Engineer: The target is an HTH LytTR-type domain-containing protein from Paenibacillaceae: MRMPVLKRVDSETNELVMLDLNEVLFINIESRNIVYHTSNEKFYQITTLSELSEHLREQSFDILDKTNLVNMNKIKSLDSKYGKLYFEENPTSGSTFASVSALQQKIKKNDILRAIAANTNKSMEYTVKEPKLGYSLSAFRSTE

The starting design is a 73-residue minibinder: SDEALAEFILRRNQRGHALFFLGFLILFQRSTDPAERASIRESYRLWARVFRRVFPDSPVVPMVDEIERRMSQ

Predicted complex (target, then binder):
């Protein structure tokens, strides 16, 4: 049985890896985190969204707000005035959206616009249903 | 038993269930080796089965199901 854990590479970076629990000698709590001990090294339970943020960008997800994970392959328009990312080209007042903070817009606007261009230029052939994916990931937003 | 160990770990990580299952998806989508992908999928199925049994009313269940669906594609 295997599970995803973090391996510390240095003081600022973690590596997401698959741990085989058959290699675990014992499990304890260190600084309020679950730690898995093998013969050679320690592995850590994933506890925050930021610990995954670099790996999520590889999977076309990005943290565009403190509480939002957004599938960058699914965004199709941006209302930059109100910080709304839509998953359809011509959204209405009732359309599903993900929030993006003013700060993240400033930092990542080019990445957002490139993703939208790619998604709208590639939306043909056999339609992909995006609302389910965005909806599922927006559930993380309400960890309130 | 693997199921008992999985239940123990899931009960100790009640705040991190969404991130736990998302970690599986990240590693599955990053892997290009069919054997590694199959191994991740089999481990995921065990954890998802235990999770649904132990936490049937969790708001994370719909995400767990969606991730499993994607791994089957």
């Amino acid at each position: 049985m295997r599970m995803p854990v973090l391996k510390r590479v240095d003081s600022e970076t973690n590596e997401l890896v698959m741990l085989d629990l058959n290699e675990v000698l014992f499990i304890n709590i260190e600084s309020r985190n679950i730690v898995y001990h093998t013969s050679n090294e320690k592995f850590y339970q994933i506890t925050t969204l930021s610990e995954l943020s670099e790996h999520l960008r590889e999977q076309s997800f990005d943290i565009l707000d403190k509480t939002n994970l957004v599938n960058m392959n699914k965004i199709k328009s941006l209302d930059s005035k109100y910080g709304k990312l839509y998953f359809e080209e011509n959204p209405t007042s009732g359309s599903t959206f993900a929030s993006v903070s003013a700060l993240q817009q400033k930092i990542k606007k080019n990445d957002i616009l490139r993703a939208i261009a790619a998604n709208t230029n590639k939306s043909m052939e056999y339609t992909v249903k995006e609302p389910k994916l965005g909806y599922s990931l927006s559930a993380f937003r309400s960890t309130e | 038993s693997d199921e008992a160990l999985a239940e123990f770990i899931l009960r100790r990580n009640q705040r991190g269930h969404a991130l736990f299952f998302l970690g599986f998806l990240i590693l599955f989508q990053r892997s290009t080796d069919p054997a590694e992908r199959a191994s991740i999928r089999e481990s995921y199925r065990l954890w998802a089965r235990v999770f649904r049994r132990v936490f049937p009313d969790s708001p994370v269940v719909p995400m767990v199901d969606e991730i499993e669906r994607r791994m089957s594609q």

Where does it sit?

Analyst: Its first and third helices meet the target's N-terminal stretch, Met1 to Pro4. Its second helix lies across the target's Leu16 to Met18 strand and the region from Ile46 to Leu56. All structures and binding effects here are computed, not measured.

Engineer: What happens with Leu27→Phe and Ser43→Asn in the binder?

Analyst: The mutant ranks lower. Both residues keep their target partners, Pro4 and Leu16 to Met18 for Phe27, and Arg2 for Asn43. However, the binder's Glu36 loses its salt bridge to Arg2, and its Ile40 leaves Met18. Added bulk may disturb these neighbours, but neither swap is isolated.

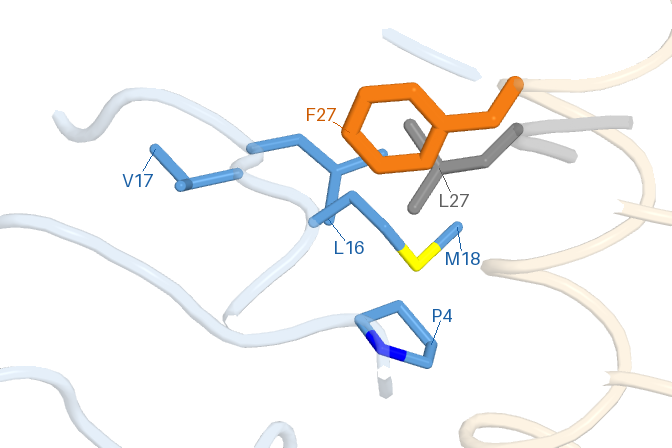
Leu27→Phe, old side chain gray and new orange, beside target Pro4, Leu16, Val17 and Met18 in blue. Dashes in these pictures mark polar contacts in a single prediction; the text follows the consensus of the predictions, so the two can differ.

Engineer: And Ala6→Leu, in the first helix?

Analyst: It is predicted to be tolerated, without gain. Leucine touches target Met1 as alanine does, while the binder's Leu5 and Trp47 lose that contact, so it may simply displace them.

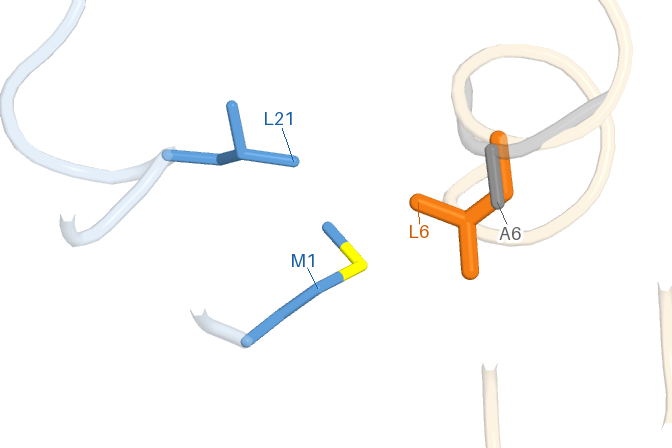
Ala6→Leu with target Met1 and Leu21.

Engineer: What about Ser43→Asp, in the third helix?

Analyst: The ranking holds level. Aspartate keeps the hydrogen bond to the backbone of target Arg2 and adds a salt bridge. The cost of stripping water from the charges may offset that pairing.

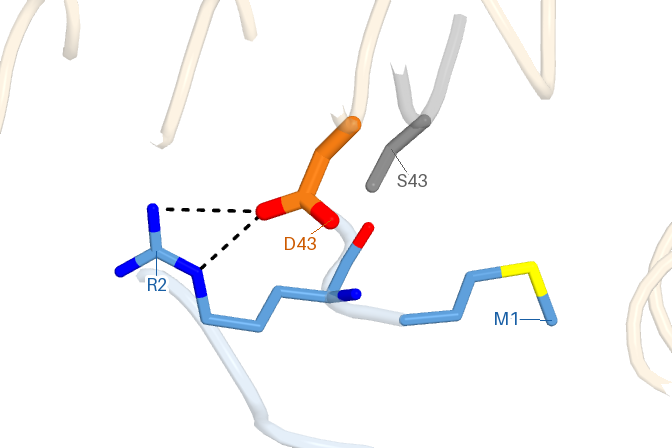
Ser43→Asp with target Met1 and Arg2.

Engineer: Leu19→Asp with Arg30→Val?

Analyst: This pair is predicted to impair binding. In the second helix, Leu19 covers target Ile46 to Leu49 and Leu52, whereas the short, charged aspartate keeps only Leu49. Val30 gives up arginine's faint contacts, and the binder shifts. Lost nonpolar packing is a plausible cause, though either swap could contribute.

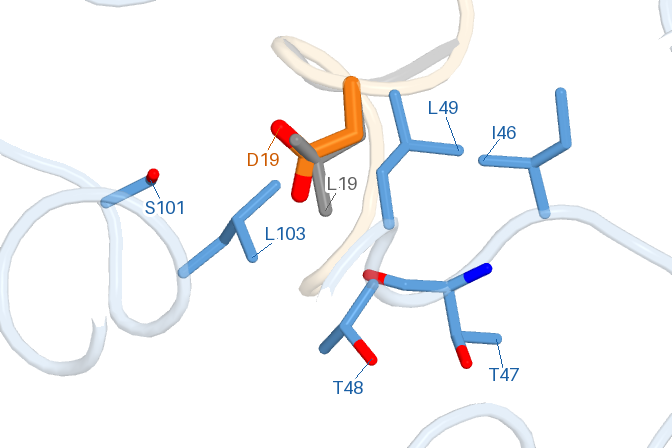
Leu19→Asp with target Ile46, Thr47, Thr48 and Leu49.

Engineer: How do Ala6→Pro and Phe20→Trp fare?

Analyst: They rank lower. Trp20 stays on target Met3 and Pro4 and adds a hydrogen bond to Pro4's backbone, but the binder moves and its Asp2 and Leu5 leave Met1. Pro6 still touches Met1, yet proline may distort the helix; the larger ring could also be responsible.

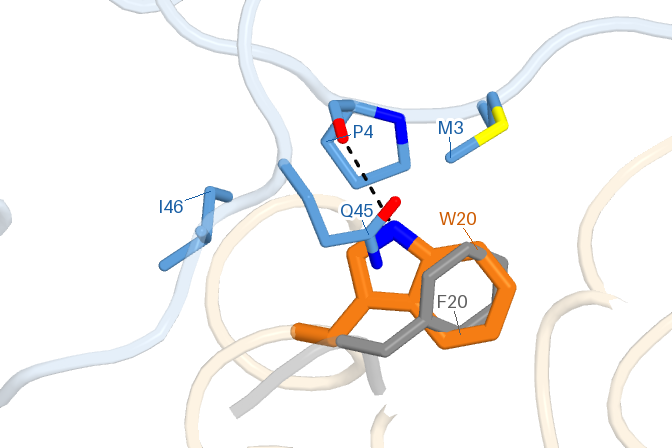
Phe20→Trp with target Met3, Pro4, Gln45 and Ile46.

Engineer: And Leu19→Glu with Glu36→Gln?

Analyst: Predicted binding is about unchanged. Glutamate, longer than aspartate, still reaches target Thr48, Leu49 and Leu52, perhaps preserving enough packing. Gln36 forfeits the salt bridge to target Arg2, which suggests that bridge is dispensable.

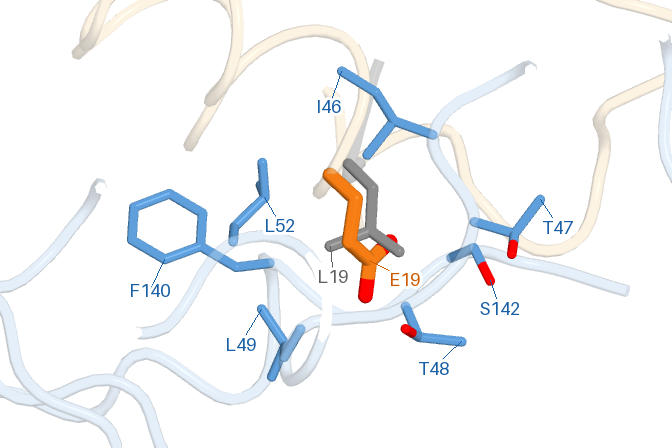
Leu19→Glu with target Ile46 to Leu49 and Leu52.

Engineer: What do Leu5→Phe and Ile26→Lys do?

Analyst: Together they are predicted to be severely damaging. No reliable bound arrangement emerges, so the new contacts are unknown. Originally Leu5 rests on target Met1 and Leu21, and Ile26 among target Leu16, Leu52, His55 and Leu56. Burying a charge among those leucines is probably costly, though Phe5 may share the blame.

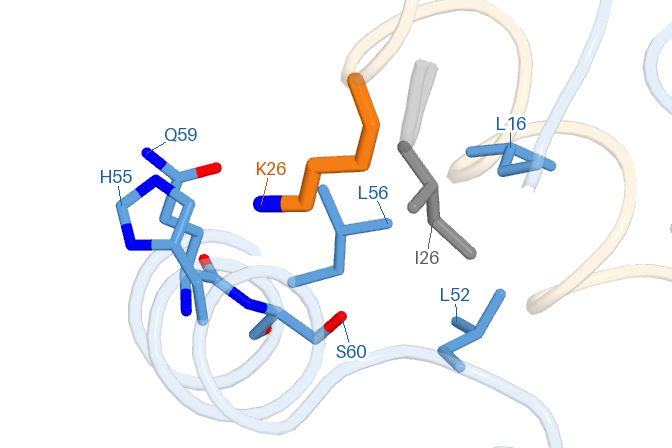
Ile26→Lys with target Leu16, Leu52, His55 and Leu56.

Engineer: Arg12→Ile together with Phe24→Ile?

Analyst: The mutant ranks about even with the best design so far. Ile12 settles on target Ile34, which arginine only grazes. Ile24 keeps target Pro4 but loses Met3 and Met18, and the binder's Ser43 leaves target Arg2. Gains and losses may cancel.

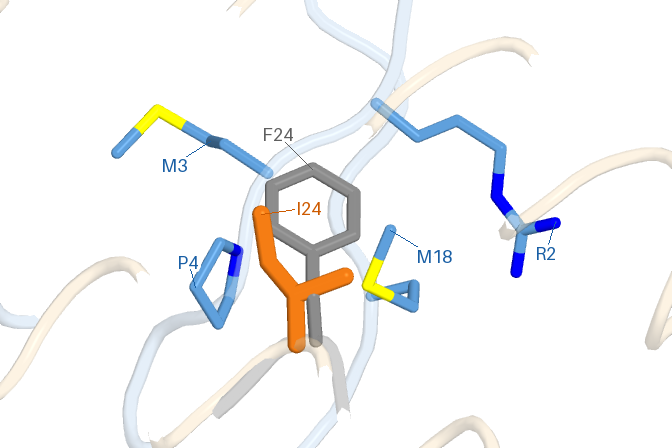
Phe24→Ile with target Arg2, Met3, Pro4 and Met18.

Engineer: What about Leu22→Lys with Leu27→Phe?

Analyst: That is predicted to impair binding. Leu22 lies against target Leu56 and Phe140, while lysine merely brushes Leu52 and Leu69, a poor setting for a charge. Phe27 keeps leucine's partners, but it appears in both this and the earlier lower-ranked pair, so it remains suspect.

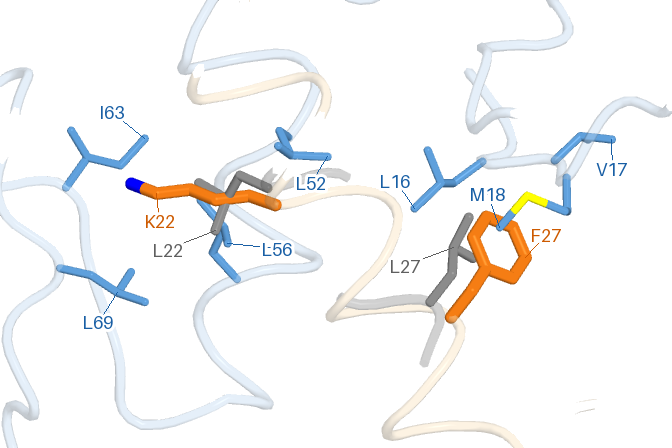
Leu27→Phe and Leu22→Lys with target Leu16 to Met18, Leu52, Leu56 and Leu69.

Engineer: And Ile26→Met alone?

Analyst: It ranks lower. Methionine retains target Leu16, His55 and Leu56 but loses Leu52, and the binder's Met63 leaves target Phe140. Being nonpolar seems insufficient here; isoleucine's branched shape may fit better.

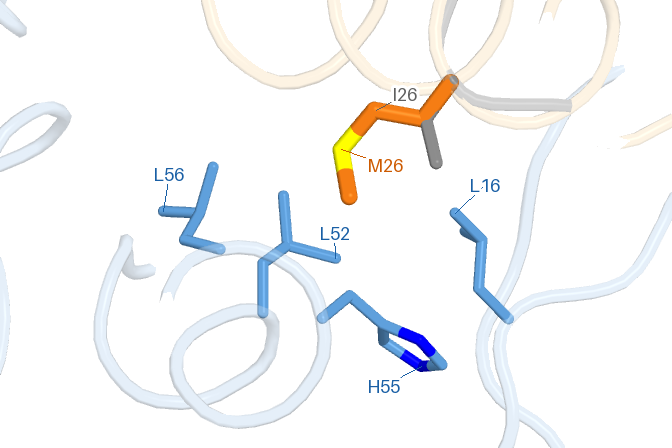
Ile26→Met with target Leu16, Leu52, His55 and Leu56.

Engineer: How about Asp2→Glu and Arg70→Lys?

Analyst: The prediction is neutral. Glu2 adds a hydrogen bond to the backbone of target Met1, and Lys70 reaches target Leu133, where arginine has no lasting partner. These charge-preserving swaps near the binder's ends may be too peripheral to matter.

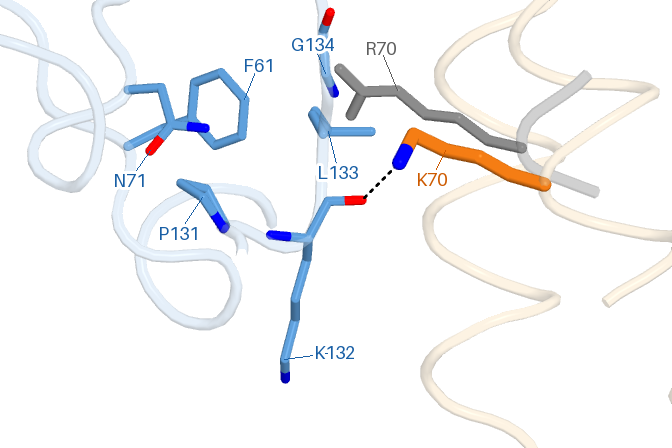
Arg70→Lys with target Pro131, Lys132, Leu133 and Gly134.

Engineer: Phe24→Met?

Analyst: The rank stays much the same. Methionine keeps target Pro4 and Met18 but loses Met3, while the binder's Asn13 gains a hydrogen bond to target Gln45. An aromatic ring appears unnecessary here.

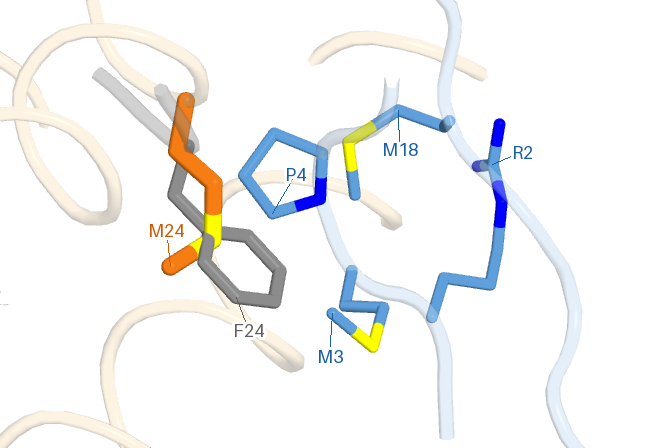
Phe24→Met with target Arg2, Met3, Pro4 and Met18.

Engineer: What does Ile26→His do?

Analyst: It is predicted to be damaging. Histidine touches target Leu16 and His55 but loses Leu52 and Leu56, and the binder shifts. A flat, polar ring probably fills this leucine-lined space poorly.

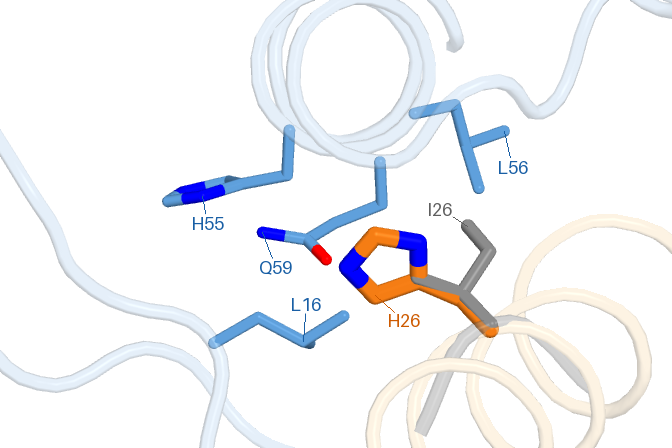
Ile26→His with target Leu16, His55, Leu56 and Gln59.

Engineer: And Gln29→Ala?

Analyst: Predicted binding barely changes. Both residues only skim target Gln59, so there seems little to lose. The best design so far is still the starting one.

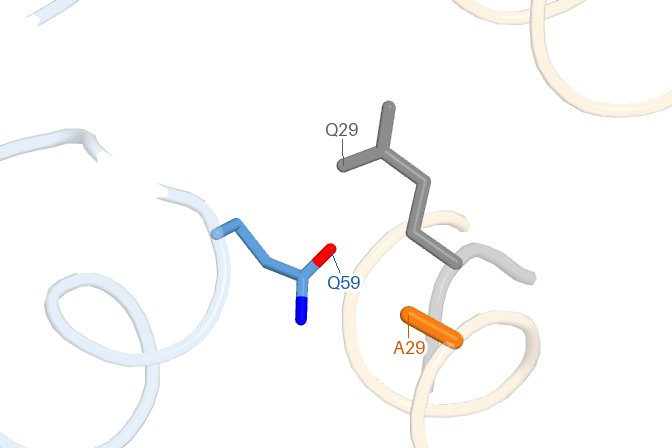
Gln29→Ala with target Gln59.

Engineer: What about Glu66→Lys, in the fourth helix?

Analyst: It is predicted to improve binding and is carried forward. Glutamate has no stable target contact, whereas lysine lies against target Ile63, despite approaching the like charge of the target's own Lys66. The binder shifts, and its Gln29 forms hydrogen bonds with target Gln59 and the backbone of Arg57, though its Met63 leaves target Phe140. The benefit may come from this repositioning as well as lysine's packing.

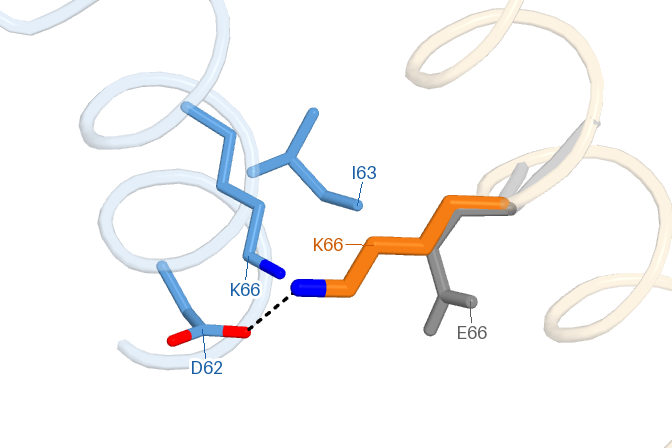
Glu66→Lys with target Asp62, Ile63 and Lys66.

Engineer: On that background, Glu36→Ile?

Analyst: It ranks level with the best design so far and is not kept. The salt bridge to target Arg2 disappears, again seeming dispensable. The binder also moves, bringing its Leu25 onto target Ile63 and separating the two lysines, which may compensate.

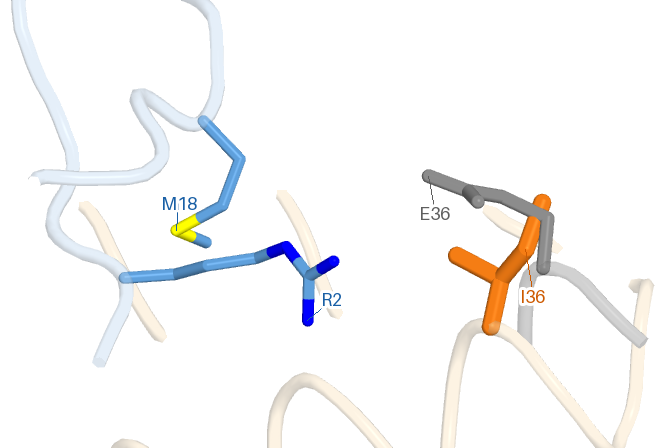
Glu36→Ile with target Arg2 and Met18.

Engineer: Arg12→Pro with Phe20→Tyr?

Analyst: This mutant ranks lower. Pro12 loses arginine's slight contact with target Ile29 and Ile34. Tyr20 stays on target Met3 and Pro4, but the binder shifts and its Phe24 leaves Met3. Proline could disrupt the first helix, or the hydroxyl could fit poorly; the contacts don't settle which.

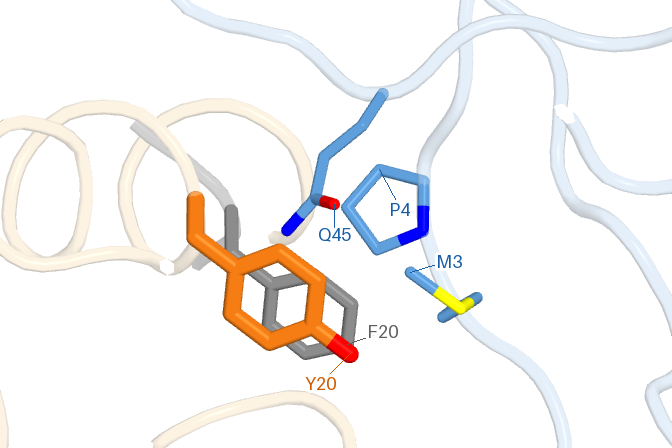
Phe20→Tyr with target Met3, Pro4 and Gln45.

Engineer: And Asp2→Tyr with Gly23→Ala?

Analyst: The pair is predicted to be advantageous and is kept. Tyr2 extends beyond target Met1 to Leu21 and Asn22, hydrogen-bonding with the latter. Glycine hardly reaches the target, whereas Ala23 fits against its Pro4 and Leu52, probably filling a gap while steadying the second helix. The binder's Lys66 also gains a hydrogen bond to the backbone of target Asp62. Neither swap can take sole credit.

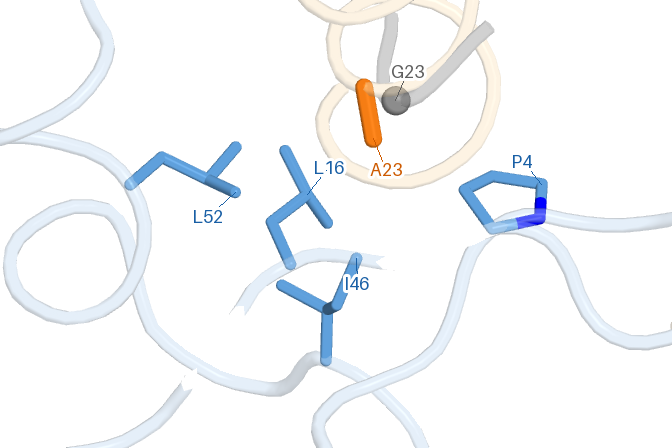
Gly23→Ala with target Pro4, Leu16, Ile46 and Leu52.

Engineer: Which design is best overall?

Analyst: The one carrying Asp2→Tyr, Gly23→Ala and Glu66→Lys, which ranks far above the start and has a confidently predicted interface: SYEALAEFILRRNQRGHALFFLAFLILFQRSTDPAERASIRESYRLWARVFRRVFPDSPVVPMVDKIERRMSQ

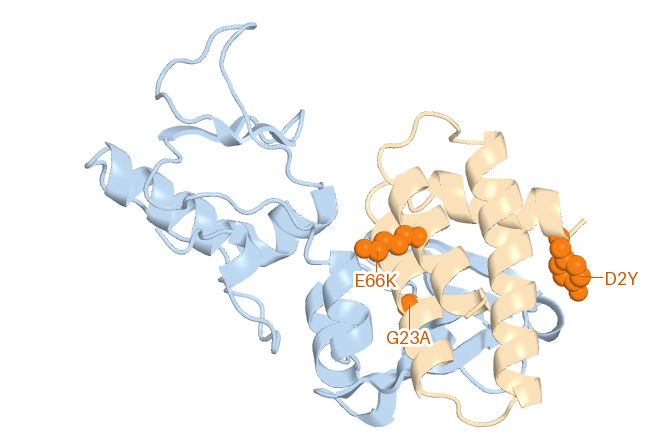
The final complex, target pale blue and binder pale orange, with side chains that differ from the start as orange spheres.

Engineer: So what does this target want from a binder?

Analyst: The predictions favor a closely fitted, nonpolar second helix. Binder position 26 has the clearest preference, for isoleucine among target Leu16, Leu52, His55 and Leu56. Around it sit Leu19, Phe20, Leu22 and Leu27, with the small Ala23 between target Pro4 and Leu52. Position 24 accepts methionine as well as phenylalanine.

On one flank, the binder's Ile9 and Trp47 cover target Met3 and Leu21, and the favored design adds Tyr2, whose ring packs while its hydroxyl can hydrogen-bond. On the other, lysine is preferred over glutamate at binder position 66, beside target Asp62 and Ile63. Salt bridges to target Arg2 appear optional.

The predictions argue against methionine or histidine at binder position 26. With less certainty, since these swaps come in pairs, they also disfavor lysine at 22 or 26, aspartate at 19, larger rings at 20, phenylalanine at 27 and proline in the first helix.